The target is UPF0225 protein Rmet_0111 from Cupriavidus metallidurans: MTNKGRAGTGPAPCPCGNGAYDTCCGRFHRGEASPPTAEALMRSRYSAYVLGDVSWLRQTWHASTCPPDLSADPGTNWLGLTVKSHAQQDATHATVEFVARYKVGGRAHRLHELSRFVFESREPGEASRWLYVDGDLREPA

The starting binder is an antibody Fv: VH: QVQLVQSGAEVKKPGASVKVSCKASGYNFTFFNIHWVRQAPGQGLEWMGYINPYILTAKYNEKFKGKATMTSDTSASTAYMELSSLRSDDTAVYYCARVSDKNAAFAYWGQGTTVTVSS VL: DIVMTQSPSTLSASVGDRVTITCKASQSVKNNLAWYQQKPGKAPKLLISDASTLQSGVPSRFSGSGSGTEFTLTISSLQPDDFATYFCQQYLETPLTFGQGTKLEIK

Structure prediction before any mutation:
Amino acid sequence: MTNKGRAGTGPAPCPCGNGAYDTCCGRFHRGEASPPTAEALMRSRYSAYVLGDVSWLRQTWHASTCPPDLSADPGTNWLGLTVKSHAQQDATHATVEFVARYKVGGRAHRLHELSRFVFESREPGEASRWLYVDGDLREPA
Amino acid sequence: QVQLVQSGAEVKKPGASVKVSCKASGYNFTFFNIHWVRQAPGQGLEWMGYINPYILTAKYNEKFKGKATMTSDTSASTAYMELSSLRSDDTAVYYCARVSDKNAAFAYWGQGTTVTVSS
Amino acid sequence: DIVMTQSPSTLSASVGDRVTITCKASQSVKNNLAWYQQKPGKAPKLLISDASTLQSGVPSRFSGSGSGTEFTLTISSLQPDDFATYFCQQYLETPLTFGQGTKLEIK
């Protein structure tokens, strides 16, 4: 299990960088609220990767593109998230560009993606919510 | 249109290593793990592990830890499996596989790579 | 590890026969069970997923049933193309495990 949180003092920081976990992404993970924007969803999904919360990743992934063998393995040491841009094209479509930094086996990596999101029901009869669809991987400039 | 195309057959001596490639096409390479499955001559199928090409992490069947190393190159849409310290009982066909879009059954298979370890 | 045990190991049958292959799991795998067909020198081909869901392009003479620990693959009227080796596989948890195989031979 990879532990990215701070040890030993005060409320645990949110992995996404926006304050304390319990009042940031934790609210969404516990089902107390839905992410109100694609950016909030993206941040909560990054936090889910840090915490190994595969259930959150699966339930927030558009059904047409969600891989059945989705994994979030403990070998990853997440180092931080930078949101580069957030654009909402219309009421139901948005994109978020981000860079996530991490280490695997002591080697540093960057994940740079322009991610696409839609606001719709994941399954018939469910409330609409922001869902991750897919994205384009970008190389650093 | 999902395709997995593997590198060609290899003949190796004991003690050597071999790196098998699996080039994927027809889908977003980073969305699905690439699994590796072994079949020794005349034997059944044995799951070895997978590489997650999005976060570049692998999970191994405990039996193959230290023997196999699974990696990927996202820019080439290619997964790799390296076998080290080869022995004659490593002689097998090695397949890469990807799950279906709908469940975790293996819907897509590479054609297989025969690795023969002999003196 | 979940052990998958197939029976029989070898099955001899004629064209037109109904055949049944069984697969037992050492613990419940729910419906997370696949069946594969493999011919000599070829990769396995997925026939059935989720215990009973027929893969697109697979003839309707193939069917799967069962849940939990006991599963069956049935071929309702055997065709010449069906002589092959069949494997079951669980995908509930890692390590993913296969049955030892059932070789279906012409009588």

The site combines a target loop, running from Thr65 through Asp73 to Thr76, with helical Tyr49 and strand residues including Trp78, Tyr102, Val104, His109, Leu111, Glu113 and Leu137. Binder residues carry a VH or VL label, and unlabelled residues are the target's. Numbering is sequential along each chain.

All structures and binding effects here come from computation rather than experiment. Each mutant is built on and compared with the parent sequence, the best design up to that point.

## Mutant 1

What do VH p.Leu56Ile, p.Thr57Ile and p.Asn103Thr do together?

Result: Predicted binding is reduced. In the parent sequence, VH Leu56 rests against His109, VH Thr57 hydrogen-bonds to Asp73, and VH Asn103 grazes Pro68. Isoleucine lacks threonine's hydroxyl, which may matter, but the mutant cannot be placed reliably on the target, so the cause remains open.

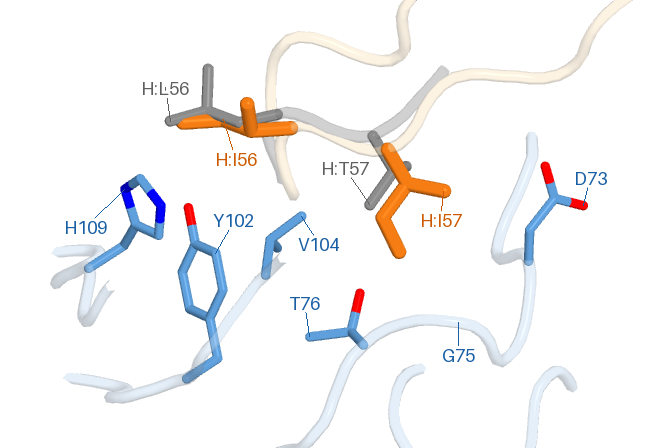
VH p.Thr57Ile and p.Leu56Ile near Asp73, Val104 and His109, with old side chains gray, new ones orange and target residues blue. Each close-up shows one of several predicted models, with close polar atoms joined by dashes; the description keeps to bonds found in a majority of the models.

## Mutant 2

How does the combination of VH p.Phe31Val, p.Ile55Leu and p.Lys59Tyr fare?

Result: Predicted binding is greatly improved, and this becomes the parent sequence. VH Leu55 keeps isoleucine's contact with Trp78, adds Tyr49 and Asp73, and hydrogen-bonds through its backbone to Tyr102. VH residue 31 trades Trp61, Tyr132 and Asp134 for Pro67, while VH residue 59 stays peripheral. Leucine, branching farther from the backbone, may fit the aromatic patch better, though the three effects are not separated.

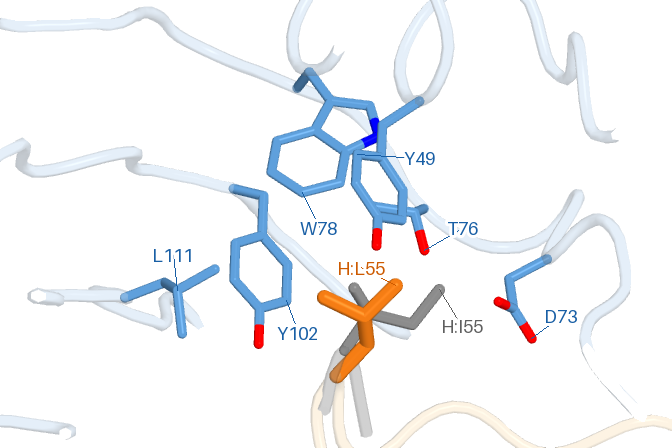
VH p.Ile55Leu among Tyr49, Asp73, Trp78 and Tyr102.

## Mutant 3

What follows from VH p.Thr30Val in CDR-H1?

Result: A weaker binder is expected. Both side chains lie against Leu137, but neighbouring contacts rearrange: VH Tyr54 leaves Leu137, VH Asn52 loses its hydrogen bond to Asp73, and Ser71 switches partners. The cost of removing the hydroxyl may therefore be indirect.

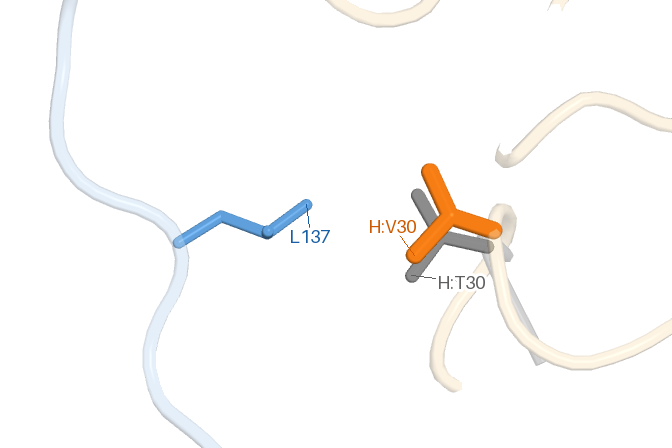
VH p.Thr30Val beside Leu137.

## Mutant 4

What happens with VH p.Tyr54Trp, p.Thr57Tyr and p.Val99Ser?

Result: Predicted binding is sharply reduced. The mutations remove the VH Tyr54 hydroxyl, a likely partner for Glu113, put a bulky ring where VH Thr57 bonds to Asp73, and shrink the side chain against Pro68 and Asp69. Any of these could hurt, and no dependable model of the complex emerges to distinguish them.

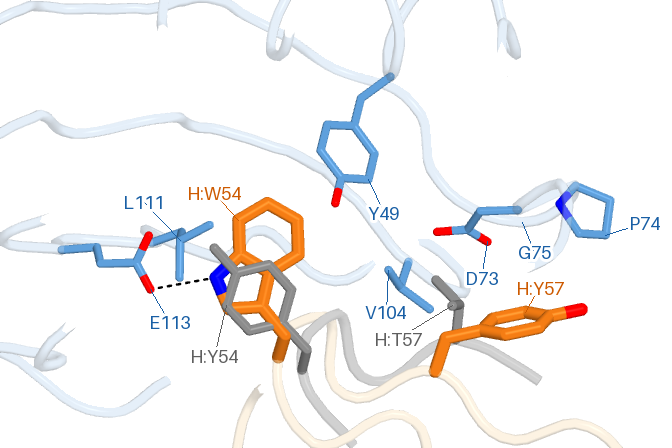
VH p.Tyr54Trp and p.Thr57Tyr with Asp73, Val104, Leu111 and Glu113.

## Mutant 5

How does VH p.Tyr50Gln in CDR-H2 compare?

Result: This mutant is expected to be a weaker binder. Glutamine preserves the hydrogen bond to Ser71, but VH Asn52 loses its bond to Asp73. The rigid ring may organize its surroundings in a way a flexible amide cannot.

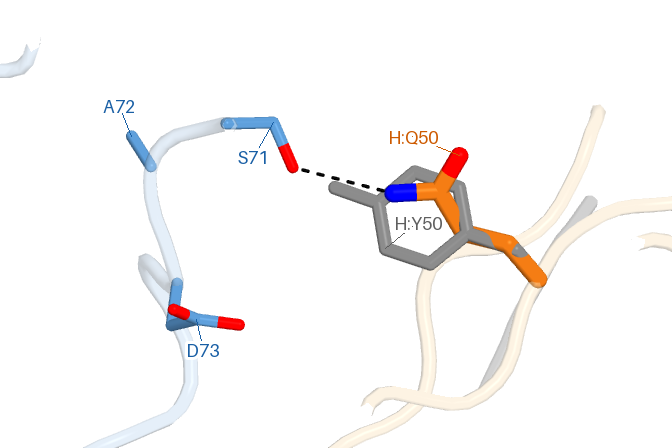
VH p.Tyr50Gln beside Ser71, Ala72 and Asp73.

## Mutant 6

What is the effect of VH p.Thr30Asp?

Result: Predicted binding is greatly reduced. Aspartate still meets Leu137, while the hydrogen bonds around Ser71 rearrange. A charge against a hydrophobic side chain probably carries a penalty for shedding water.

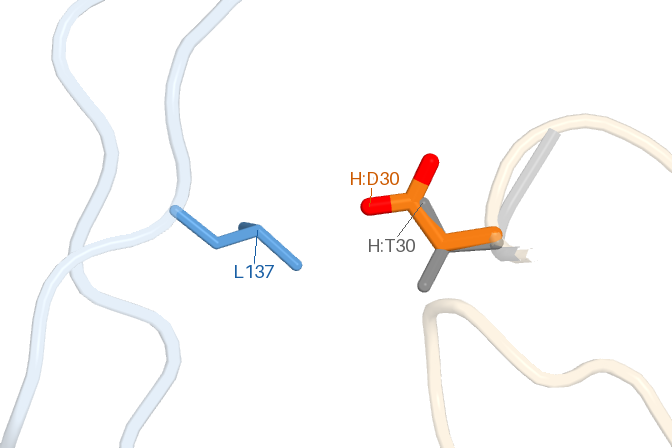
VH p.Thr30Asp next to Leu137.

## Mutant 7

What comes of VH p.Phe32Tyr, p.Asn33His and p.Leu55Phe?

Result: Predicted binding is essentially unchanged, and the parent sequence stays. VH Tyr32 still covers Pro67 and Pro68, VH His33 adds a hydrogen bond to Ser71, and VH Phe55 spreads onto Tyr102 and Leu111. However, VH Asn52 and VH Thr57 stop bonding to Asp73, so gains and losses may cancel.

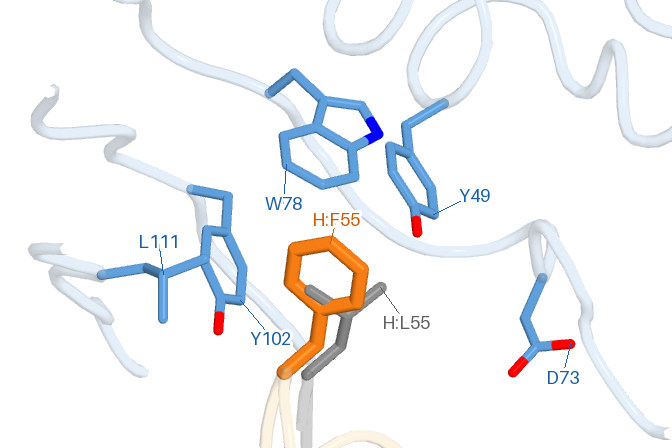
VH p.Leu55Phe among Tyr49, Trp78, Tyr102 and Leu111.

## Mutant 8

How do VH p.Asn33Ser, p.Thr57Ile and p.Asp101Glu affect the design?

Result: A much weaker binder is expected. The shorter VH Ser33 gives up the hydrogen bond to the Asp69 backbone. VH Ile57 gains contact with Thr76 and Tyr102 but cannot bond to Asp73 through its side chain, and VH Glu101 remains at the rim. Lost polar contacts with the loop are a plausible shared cause.

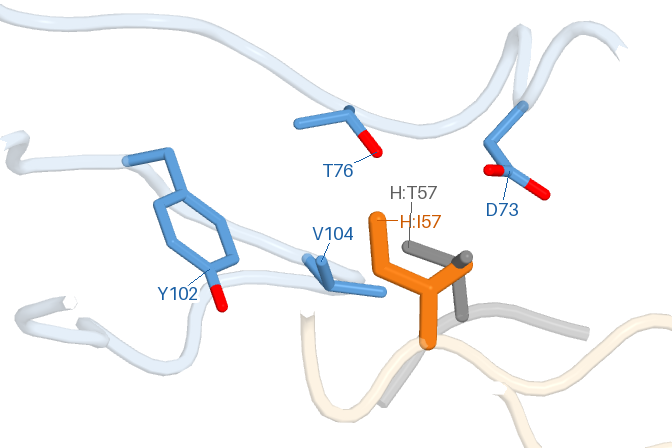
VH p.Thr57Ile with Asp73, Thr76, Tyr102 and Val104.

## Mutant 9

What does VH p.Phe32Arg in CDR-H1 do?

Result: Predicted binding is improved, and the mutation joins the parent sequence. Arginine keeps contact with Pro68 but releases Pro67. VH Ala104 settles against Asp69, while VH Asn33 loses its bond to that residue's backbone. These contacts do not clearly explain the gain, though a positive charge may suit the acidic loop.

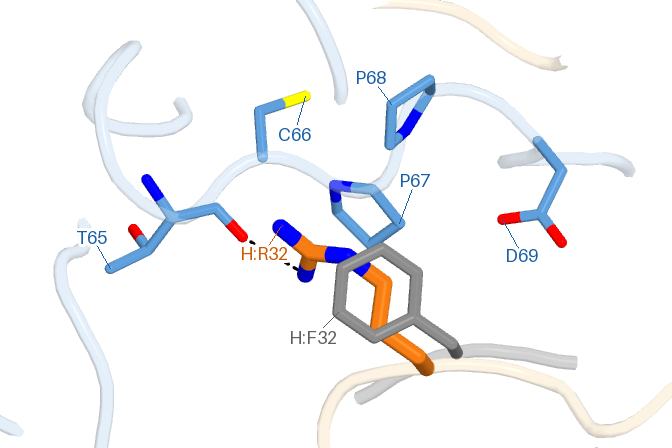
VH p.Phe32Arg alongside Thr65 through Asp69.

## Mutant 10

Does VH p.Asn103Ser in CDR-H3 make a difference?

Result: Predicted binding is about the same, so the mutation is set aside. Either side chain only brushes Pro68, which suggests little is at stake in this polar exchange.

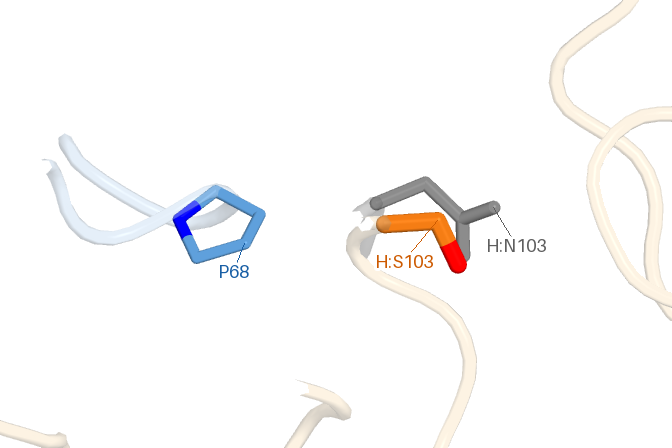
VH p.Asn103Ser near Pro68.

## Mutant 11

What does VH p.Thr30Val do now that the parent sequence carries VH Arg32?

Result: Predicted binding is effectively unchanged, and threonine stays. Contact with Leu137 persists, this time without the losses at VH Asn52 and VH Tyr54 seen in mutant 3. Valine's cost appears to depend on the surrounding sequence.

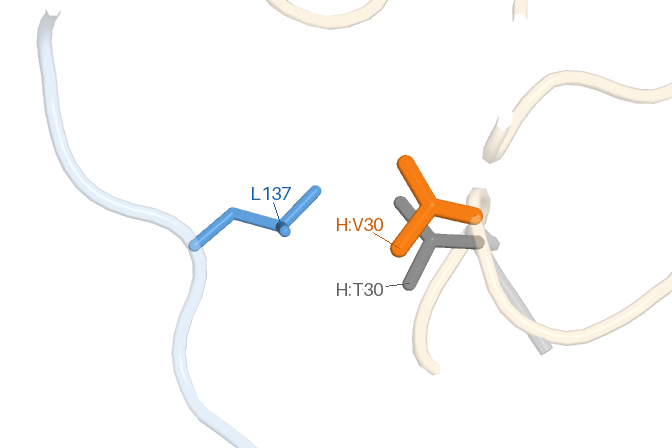
VH p.Thr30Val with Leu137.

## Mutant 12

How does VL p.Leu96Trp in CDR-L3 fare?

Result: The mutant is expected to bind about as well as the parent sequence, which is retained. Leucine has no lasting target contact, whereas the larger indole reaches Asp69. VH Arg32 meanwhile slips off Pro68, possibly offsetting the addition.

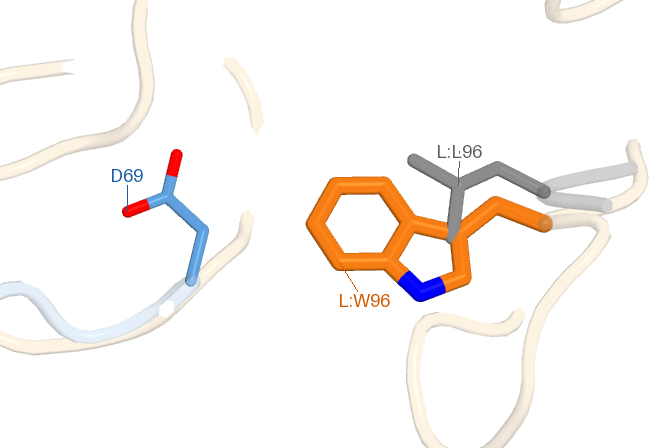
VL p.Leu96Trp beside Asp69.

## Mutant 13

What if VH p.Tyr59Lys and p.Asn103Ser are combined with VL p.Leu96Trp?

Result: Predicted binding is slightly improved, and all three are carried forward. VH Lys59 skims Ser71 and Ala72, where tyrosine has no stable contact. VH Ser103 stays marginal, and VL Trp96 meets Asp69. Since those last two mutations are neutral individually, the small gain may reflect the lysine or the combination.

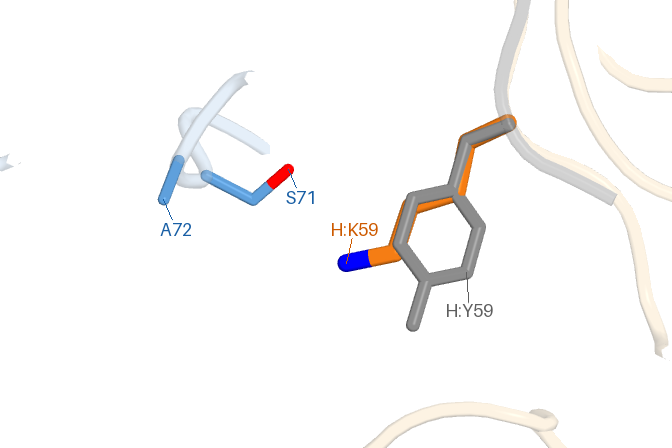
VH p.Tyr59Lys near Ser71 and Ala72.

## Mutant 14

What happens when VH p.Val31Phe restores the starting residue?

Result: Predicted binding is roughly unchanged, and valine is kept. Both residues only graze Pro67, with phenylalanine also brushing Gly135. Together with mutant 13, this hints that VH Leu55 drives the gain in mutant 2, although that mutation is not tested alone.

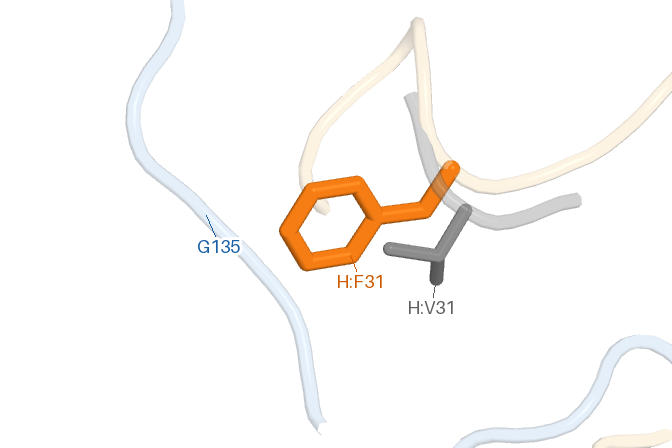
VH p.Val31Phe near Gly135.

## Mutant 15

What is the outcome of VH p.Asn33Lys in CDR-H1?

Result: A stronger binder is expected, and it becomes the parent sequence. Asparagine hydrogen-bonds to the Asp69 side chain, whereas lysine lies against Asp69 and bonds to its backbone and to Ser71. Histidine makes similar contacts in mutant 7 without a net gain, so lysine's positive charge near Asp69 and Asp73 may also matter.

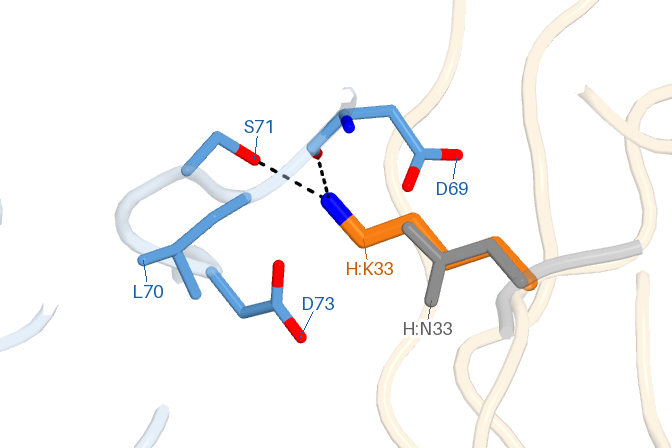
VH p.Asn33Lys with Asp69, Leu70, Ser71 and Asp73.

## Mutant 16

How do VH p.Arg32His, p.Lys33Asn and p.Val99Thr compare?

Result: Predicted binding is reduced. VH His32 loses arginine's light contact with the loop, VH Asn33 lacks the bond to Ser71, and VH Thr99 keeps Asp69 but leaves Pro68. Undoing mutant 15 probably contributes, but the other mutations may share the cost.

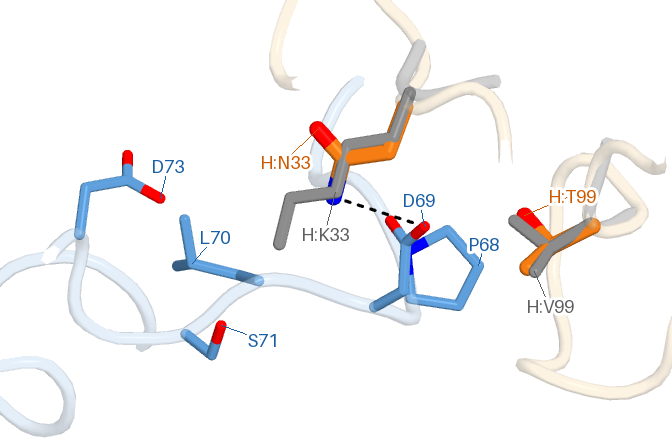
VH p.Lys33Asn and p.Val99Thr beside Pro68, Asp69 and Ser71.

## Mutant 17

What do VH p.Asp101Trp, p.Lys102Val and p.Ser103Tyr do in CDR-H3?

Result: Predicted binding is virtually unchanged, and none is adopted. Old and new residues alike make only glancing contact around Pro68. This stretch seems too peripheral for size or charge to count for much.

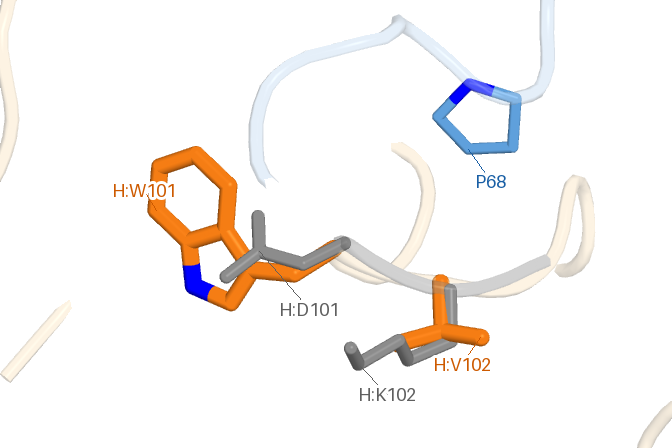
VH p.Asp101Trp and p.Lys102Val near Pro68.

## Mutant 18

What follows from VH p.Asn52Lys, p.Leu55Tyr and p.Ala58Val in CDR-H2?

Result: The mutant is expected to be a far weaker binder. VH Lys52 replaces a hydrogen bond to Asp73 with a salt bridge, but VH Tyr55 abandons Trp78 and Tyr102 for Ala141, and VH Tyr54 loses Glu113. VH residue 58 stays clear of the target. The larger side chains may displace CDR-H2, at a cost the salt bridge cannot repay.

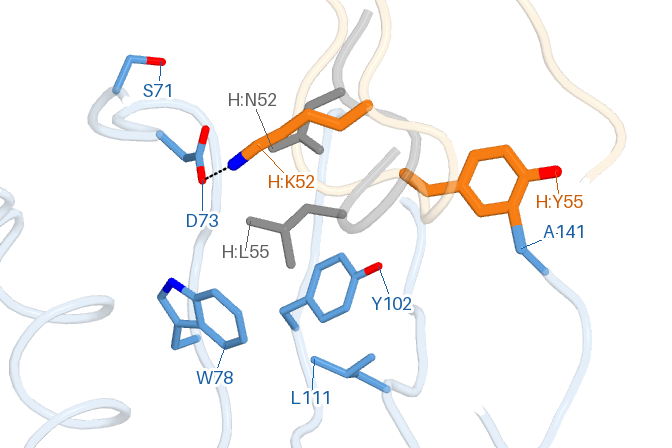
VH p.Leu55Tyr and p.Asn52Lys with Asp73, Trp78, Tyr102 and Ala141.

## What the predictions favor

The best design overall is mutant 15, with greatly improved predicted binding relative to the start: VH: QVQLVQSGAEVKKPGASVKVSCKASGYNFTVRKIHWVRQAPGQGLEWMGYINPYLLTAKYNEKFKGKATMTSDTSASTAYMELSSLRSDDTAVYYCARVSDKSAAFAYWGQGTTVTVSS VL: DIVMTQSPSTLSASVGDRVTITCKASQSVKNNLAWYQQKPGKAPKLLISDASTLQSGVPSRFSGSGSGTEFTLTISSLQPDDFATYFCQQYLETPWTFGQGTKLEIK

It differs from the start by VH p.Phe31Val, p.Phe32Arg, p.Asn33Lys, p.Ile55Leu and p.Asn103Ser, plus VL p.Leu96Trp.

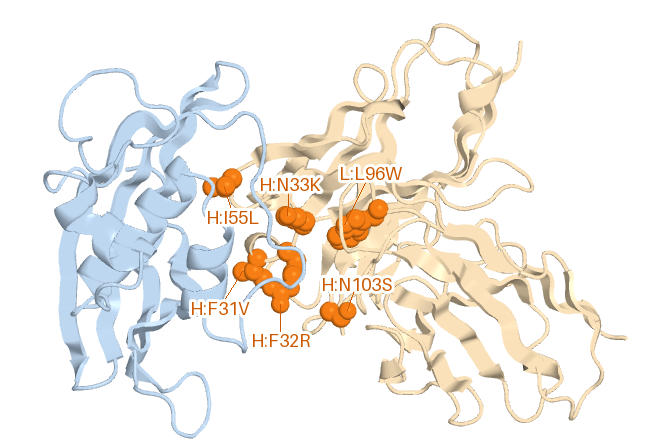
The final complex, with the target pale blue, the binder pale orange and side chains that differ from the start as orange spheres.

VH carries most of the modelled interface. Along the acidic loop, the predictions favor positive side chains at VH 32 and 33, each supported by a single mutation. They also favor hydrogen-bond partners: VH His35 for Asp69, VH Tyr50 for Ser71 and Asp73, and VH Asn52 and VH Thr57 for Asp73. Small nonpolar VH Val99 and VH Ala104 cover Pro68 and Asp69.

On the strands, the favored arrangement has hydrophobic VH Leu55 against Trp78 and Tyr102, VH Leu56 against His109, and VH Tyr54 spanning Leu111 and Leu137 while bonding to Glu113. VH 31 and VH 101 to 103 appear tolerant.

The predictions argue against aspartate at VH 30, where uncharged threonine meets Leu137, and against glutamine in place of the VH 50 ring. Less certainly, because the mutations come in groups, they disfavor replacing VH Thr57 with a larger side chain or crowding CDR-H2 away from Trp78, Tyr102 and Glu113.